# Side-chain choices in a minibinder for an HTH asnC-type domain-containing protein

The starting design was a 78-residue minibinder that laid its first strand and first helix against an HTH asnC-type domain-containing protein. All structures and binding effects described here were computed, and none was measured.

Target sequence: MAKAQLDETDLELLAVLSRDAETTNKALAHRLGLAESTCAHRVRALRERGVIRDTRIRVDGAALGFPLQAIIKVRLANHTGDKVTALFDALVDIPRVLQVFHVAGVDDFLVHVAVQDATALRDIVLEHITVHPVVRGTETQLVFELRDGPGVLST

Starting binder: SRLVKVLVHRFRVLVRMAEAEAGKRFIRELKEAVEEYVEGLRRKGYRVELEAVITREDDPERDTVEFTLDHEIRIYKQ

Folding the sequences together gives this model.
């Protein structure tokens, strides 16, 4: 978390923006009963402290030609901290990777991908993951459906 | 010839029993993709041994069918 505390106004601004990131400072000010400059100041401060990281749109992968989603489970052999970090960096740079989880348990990484077809899925696994010497084994499961939950600001 | 690399992977496709034929087609597409990869390596001059096995497991209690493709690719430099 940022070093400075968040007050109730900050939490209200975050709640509104998390539901609709296109909400203007004018609309925020109106909704919260604040001066427009106060909202602008607080939003800027939240970005500067890293509480608001960035803003992105969500796109439909299937509409873009990437309808096939999968989770690739990766198990490592003979871990060292440096080799694990190097692999993590390599995995996040693979094209069509949506996100990579470094996890506890029998697997070390979960690699979430969206690709066009079976050939593309094969290519990620064989050309980008299993080629690393530290990788002992992998297993891929298809993702049938992904749904977002309400997030950390939900109450 | 010298063993250069061993690639080991499992694909798992779990579907409803009503979708068993679609699941079967998809696991076969994955196997064909793996075979195509191996042929690509052979065209580049490698000696390649491929073992690929598809298994099917029905679970009537859960109304599911699971297809698994286990494969191992051994690549040798000549």
């Amino acid at each position: 978390m940022a070093k400075a505390q968040l007050d109730e106004t900050d939490l209200e601004l975050l709640a509104v923006l998390s539901r609709d990131a296109e909400t203007t400072n004018k609309a925020l000010a109106h909704r919260l009963g604040l001066a427009e400059s106060t909202c602008a100041h607080r939003v800027r401060a939240l970005r500067e402290r890293g509480v608001i990281r960035d803003t992105r749109i969500r796109v439909d992968g299937a509409a873009l030609g990437f309808p096939l989603q999968a989770i690739i489970k990766v198990r490592l052999a003979n871990h060292t901290g440096d080799k694990v970090t190097a692999l993590f960096d390599a995995l996040v740079d693979i094209p069509r990777v949506l996100q990579v989880f470094h996890v506890a348990g029998v697997d070390d990484f979960l690699v979430h991908v969206a690709v066009q077809d079976a050939t593309a899925l094969r290519d990620i696994v064989l050309e980008h993951i299993t080629v690393h010497p530290v990788v002992r084994g992998t297993e891929t499961q298809l993702v049938f459906e992904l749904r977002d939950g309400p997030g950390v600001l939900s109450t | 010839s010298r063993l250069v690399k061993v690639l080991v992977h499992r694909f798992r496709v779990l579907v409803r029993m009503a979708e068993a034929e679609a699941g079967k087609r998809f696991i076969r597409e994955l196997k064909e993709a793996v075979e195509e990869y191996v042929e690509g390596l052979r065209r580049k001059g490698y000696r390649v041994e491929l073992e690929a096995v598809i298994t099917r497991e029905d679970d009537p209690e859960r109304d599911t069918v699971e297809f698994t493709l286990d494969h191992e690719i051994r690549i040798y430099k000549q």

The binder's first strand paired with a target strand, through backbone hydrogen bonds from R10 and R12 to target T138 and T140. R12 also formed a salt bridge with target E139. Alongside, the binder's helix set F26, L30, A33 and Y37 against the target helix that includes A118, R122 and L126. Each design below was made from, and compared with, the best binder so far, called the baseline.

1. Predicted binding after F26I was reduced. The phenylalanine had rested against target L68, A118 and L142, whereas the mutant could not be placed reliably on the target. Isoleucine is also hydrophobic, but its shorter, branched side chain probably could not span this patch.

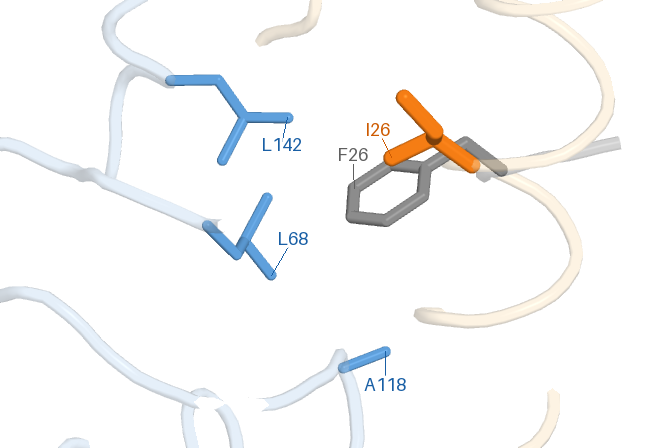
F26I beside target L68, A118 and L142, with the old side chain gray, the new one orange and target residues blue. Each close-up shows one of several predicted models, with close polar atoms joined by dashes; the text goes by what most predictions agree on, which may be fewer bonds.

2. The Y37M design was predicted to bind more loosely than the baseline. Y37 had lain across target R122, L126 and E127, and no dependable complex emerged with methionine. A flexible chain may be a poor substitute for a flat ring that can cover both leucine and the aliphatic stems of charged residues.

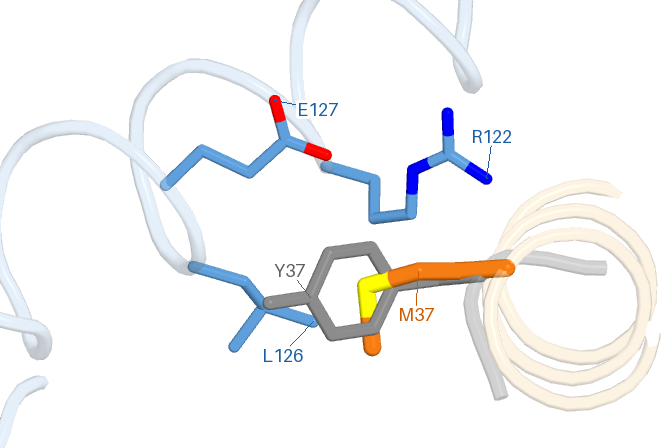
Y37M with target R122, L126 and E127.

3. With Y37D applied, binding was expected to weaken. The binder's position became uncertain, leaving no new contacts to examine. Aspartate might have attracted target R122, but it offered little surface to target L126 and risked repulsion from target E127.

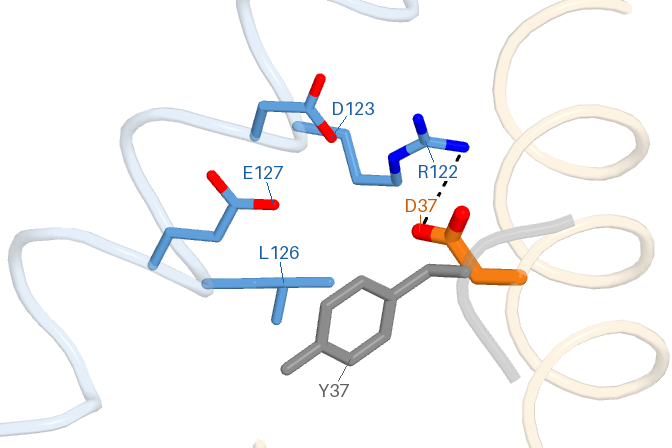
Y37D near target R122, D123, L126 and E127.

4. Modelled binding after L7I improved, and this design became the baseline. Isoleucine touched target L126 and T130, just as leucine had. Elsewhere, binder R12 gained a backbone hydrogen bond with target L142 and binder E36 a salt bridge with target R122, while binder K5 lost its hydrogen bond to the backbone of target V131. Beta-branched residues favor strands, so isoleucine may have steadied the pairing.

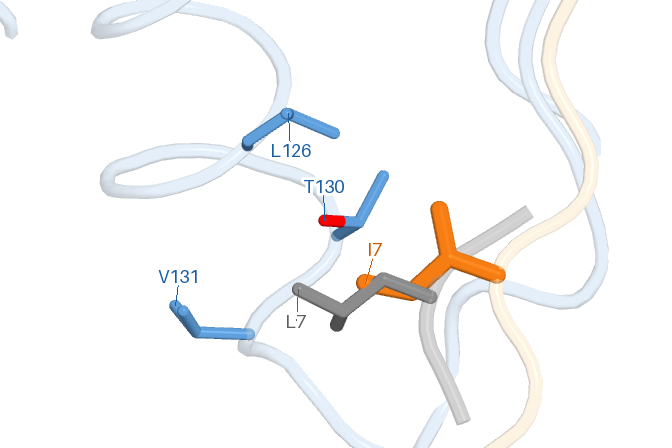
L7I with target L126, T130 and V131.

5. The Y37V design was predicted to bind far more loosely than the baseline. No clear binding arrangement was found once the ring covering target R122, L126 and E127 was gone. Valine was probably too short, and, as with methionine, hydrophobicity alone seemed insufficient.

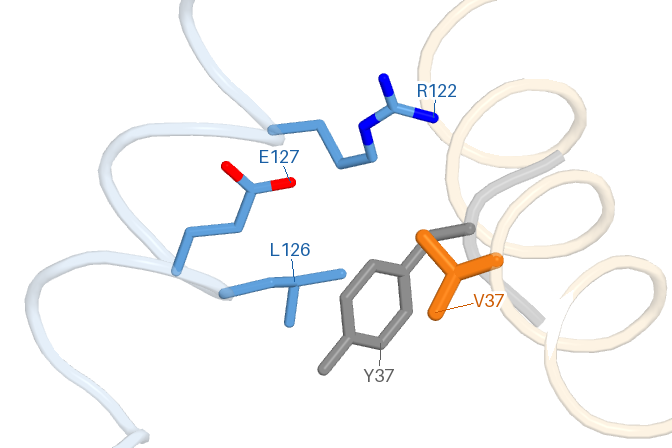
Y37V beside target R122, L126 and E127.

6. With L14E applied, computed binding was about the same, and the baseline was kept. L14 had leaned on target F144, which glutamate only grazed. Binder H9 also lost contact with target E139 and T140 and its hydrogen bond to the backbone of target T138. These interactions apparently contributed little on balance.

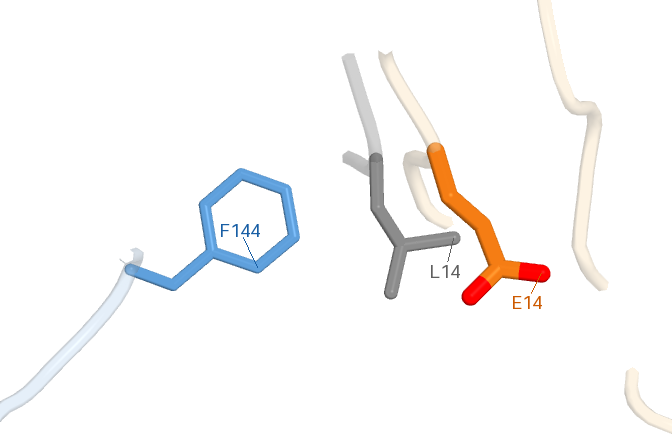
L14E next to target F144.

7. Predicted binding after R16Q and F26H together was reduced. R16 had touched target F144, and F26 the nonpolar patch of target L68, A118 and L142. The mutant gave no trustworthy complex. A polar histidine plausibly suited that patch poorly, although the effect of R16Q could not be separated.

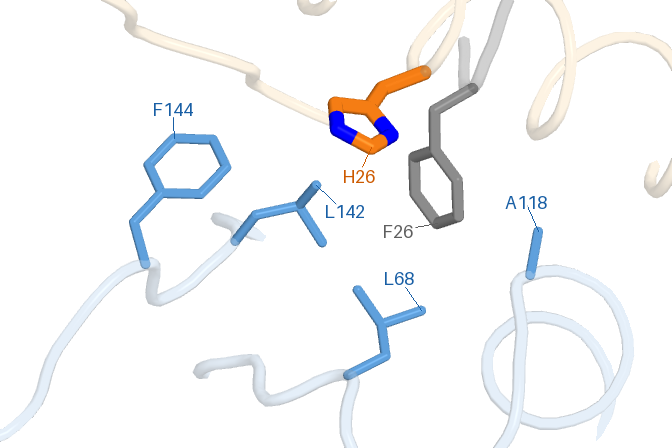
F26H with target L68, A118, L142 and F144.

8. The F11L design was predicted to bind more tightly than the baseline and replaced it. Phenylalanine had contacted target L121 and T140, whereas leucine met target T140 and L142. Binder H9 meanwhile lost its packing and hydrogen bonds with target T138. Leucine may have fitted more easily beside the target strand, but the contacts alone did not explain the gain.

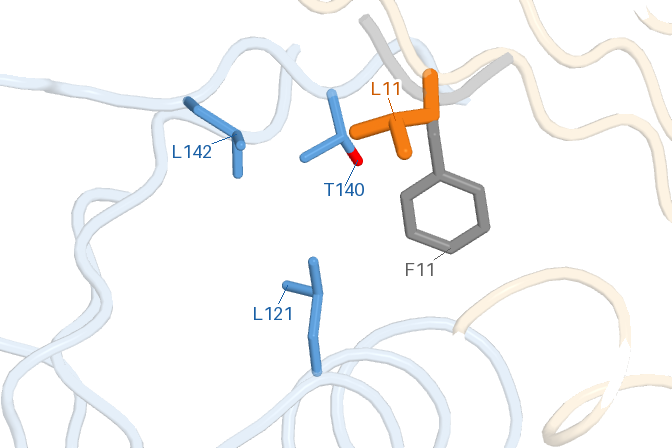
F11L among target L121, T140 and L142.

9. With E29D and L30F applied, expected binding was greatly enhanced, and both mutations were carried forward. Position 29 only brushed target A118 before and after. F30 kept the leucine's contacts with target A118 and R122 and also reached target L121. Along the binder strand, H9 regained packing against target T138, and R12 gained contact with target Q141 and a backbone hydrogen bond with target L142, though L11 no longer touched L142. The larger ring probably filled hydrophobic space, but neither mutation was tested alone.

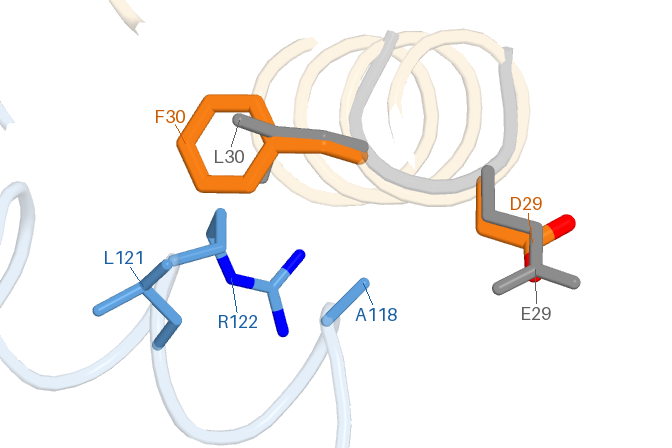
L30F and E29D with target A118, L121 and R122.

10. Modelled binding after L11V and Y37E was greatly reduced. Valine scarcely reached target T140, which leucine had contacted. Glutamate kept the tyrosine's contact with target L126 but no longer packed against target R122 or E127, and it placed a negative charge near the latter. Binder R12 also lost its interactions with target Q141 and L142, and binder R16 its contact with target F144. Lost packing and charge repulsion may both have contributed.

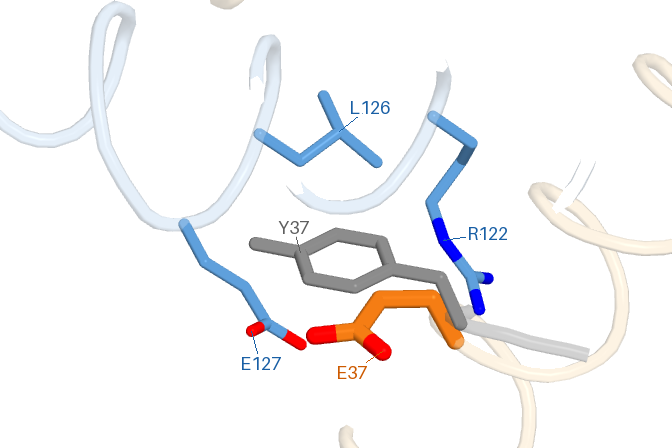
Y37E near target R122, L126 and E127.

11. The A33Q design was predicted to bind more loosely than the baseline. Glutamine retained alanine's contacts with target T119 and R122, including the backbone hydrogen bond to R122. It even added contact with target A118 and a hydrogen bond to target T119, so the contacts did not account for the loss. Confining a long polar side chain may have cost more than these additions returned.

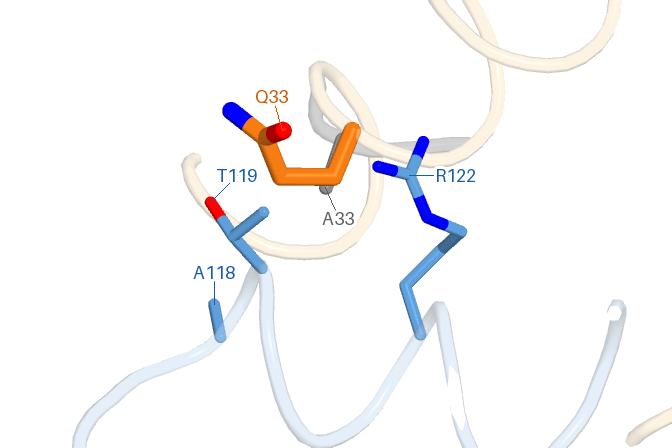
A33Q with target A118, T119 and R122.

12. With H9T and L11N applied, binding was expected to weaken. H9 had packed against target V125 and T138 and hydrogen-bonded to target T140, which L11 also touched. Both replacements made only glancing contact. Binder R12 lost contact with target Q141, and binder V15 replaced L14 and R16 against target F144. A salt bridge gained between binder E36 and target R122 apparently could not offset the thinner packing along the strand.

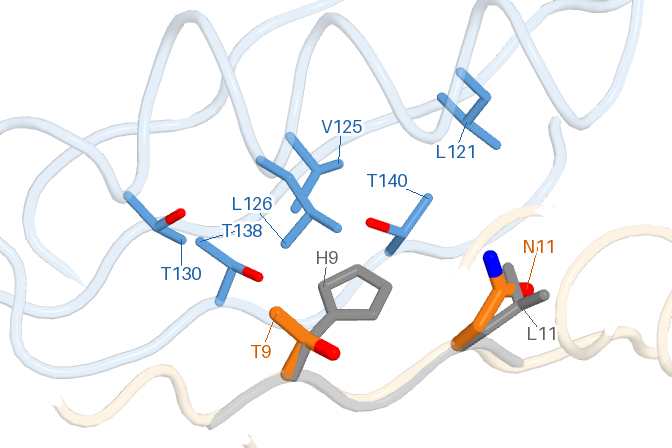
H9T and L11N with target L121, V125, L126, T130, T138 and T140.

13. Predicted binding after V8E was essentially unchanged, and the mutation was not kept. Valine and glutamate made the same backbone hydrogen bond with target T138. Because this interaction used the main chain, the side chain probably mattered little.

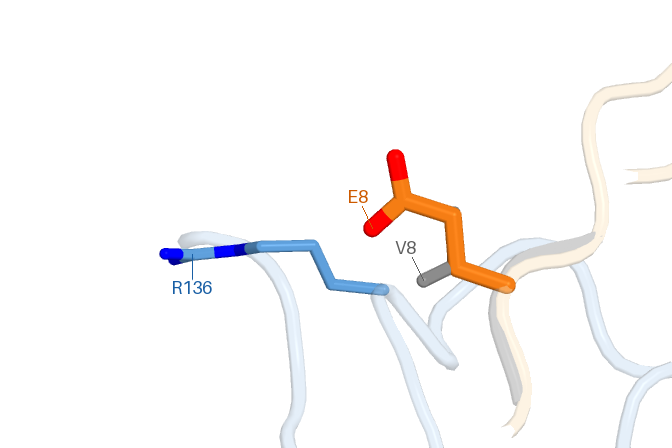
V8E beside target R136.

14. The I73K design was predicted to bind far more loosely than the baseline. I73 had reached from the binder's third strand to target L126, and the lysine mutant had no well-defined placement. A charge at this nonpolar contact probably disrupted the interface, the binder's own packing, or both.

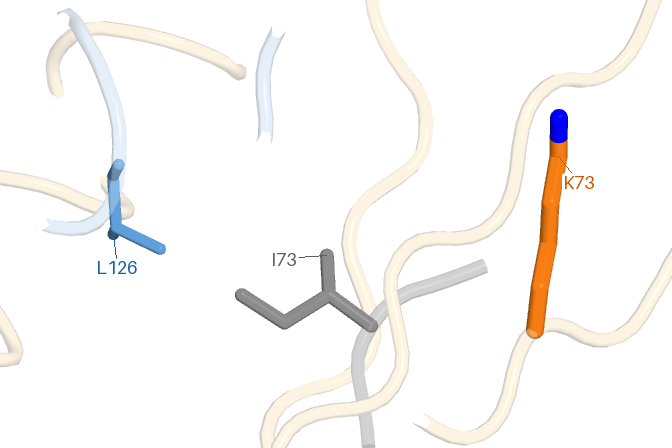
I73K near target L126, with the variant laid onto the earlier design's pose.

15. With E36D applied, computed binding was roughly maintained, and the baseline stood. Both acidic side chains only skimmed target R122. The salt bridge seen here in some other designs was absent from the baseline, so shortening the side chain presumably sacrificed little.

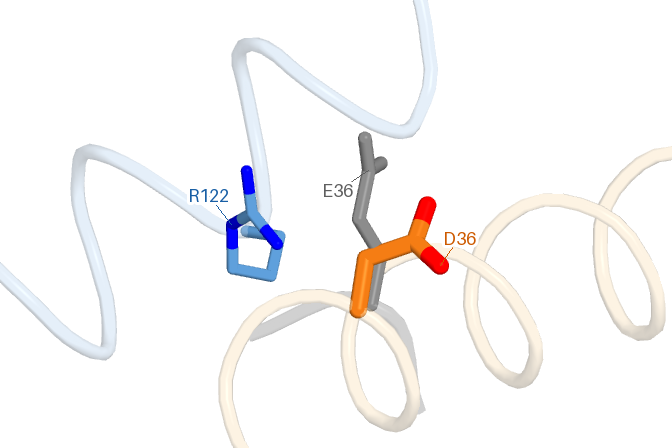
E36D next to target R122.

16. Modelled binding after R10M and V34A fell sharply. R10 had lain against target E139 while its backbone paired with target T138 and T140, and V34 had touched target L126. The double mutant could not be positioned with confidence. Methionine removed a positive charge beside an acidic residue and alanine removed hydrophobic bulk, and either could have been responsible.

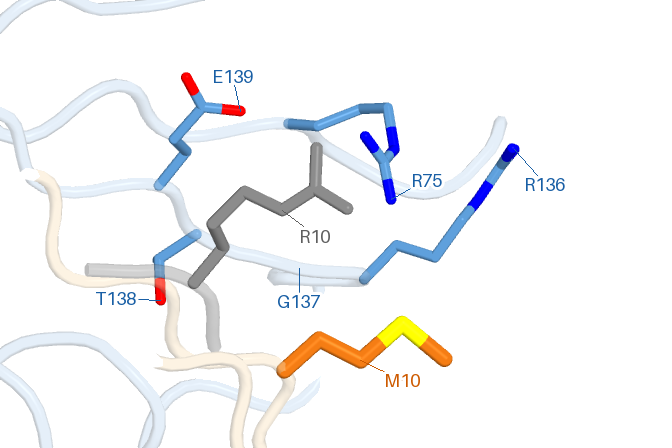
R10M with target R75, R136, G137, T138 and E139, with the variant laid onto the earlier design's pose.

17. The A33S design was predicted to bind on par with the baseline and was not adopted. Serine preserved alanine's contacts with target T119 and R122 and the backbone hydrogen bond to R122. Taken with A33Q, this suggested that small size mattered more here than polarity.

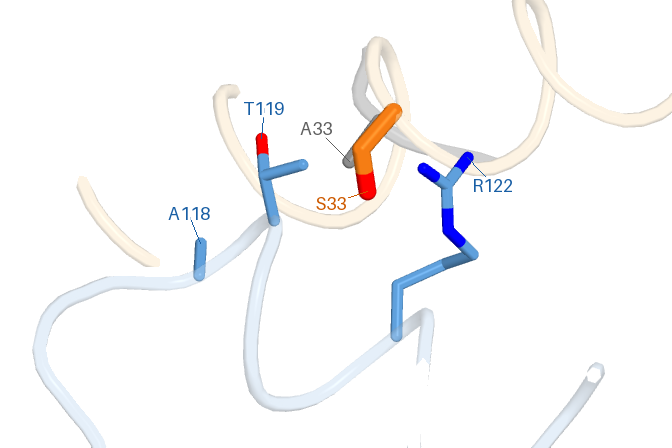
A33S with target A118, T119 and R122.

The best binder overall was design 9, which carried L7I, F11L, E29D and L30F. It was predicted to bind far better than the starting design, and its interface was modelled with confidence.

Final binder: SRLVKVIVHRLRVLVRMAEAEAGKRFIRDFKEAVEEYVEGLRRKGYRVELEAVITREDDPERDTVEFTLDHEIRIYKQ

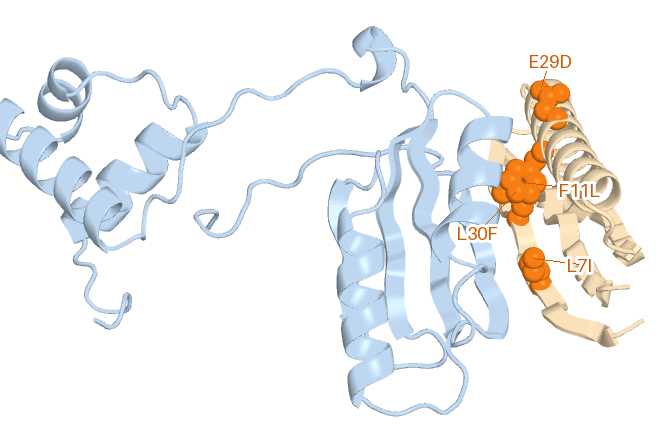
The whole final complex, with the target pale blue, the binder pale orange and side chains that differ from the start as orange spheres.

For this target, the predictions favored a binder strand whose positions 8, 10 and 12 paired through the backbone with target T138, T140 and L142. Along that strand, isoleucine was preferred to leucine at 7, and leucine to phenylalanine at 11. The best design also kept H9 against target V125 and T138, and R10 and R12 beside the acidic target E139.

The predictions also favored broad hydrophobic cover of the target helix: aromatic rings at binder positions 26 and 30 over target A118 and L121, and tyrosine at 37 joining binder I7, V34 and I73 around target L126. Position 33 suited a small residue, while 8, 14 and 36 tolerated the acidic replacements tried. Support for the residues at 9, 10, 30 and 34 came only from paired mutations. The changes to avoid, by these predictions, were replacing the rings of F26 or Y37, putting a long side chain at 33 or a charge at 73, and probably trimming 9 and 11 until they no longer packed against the target.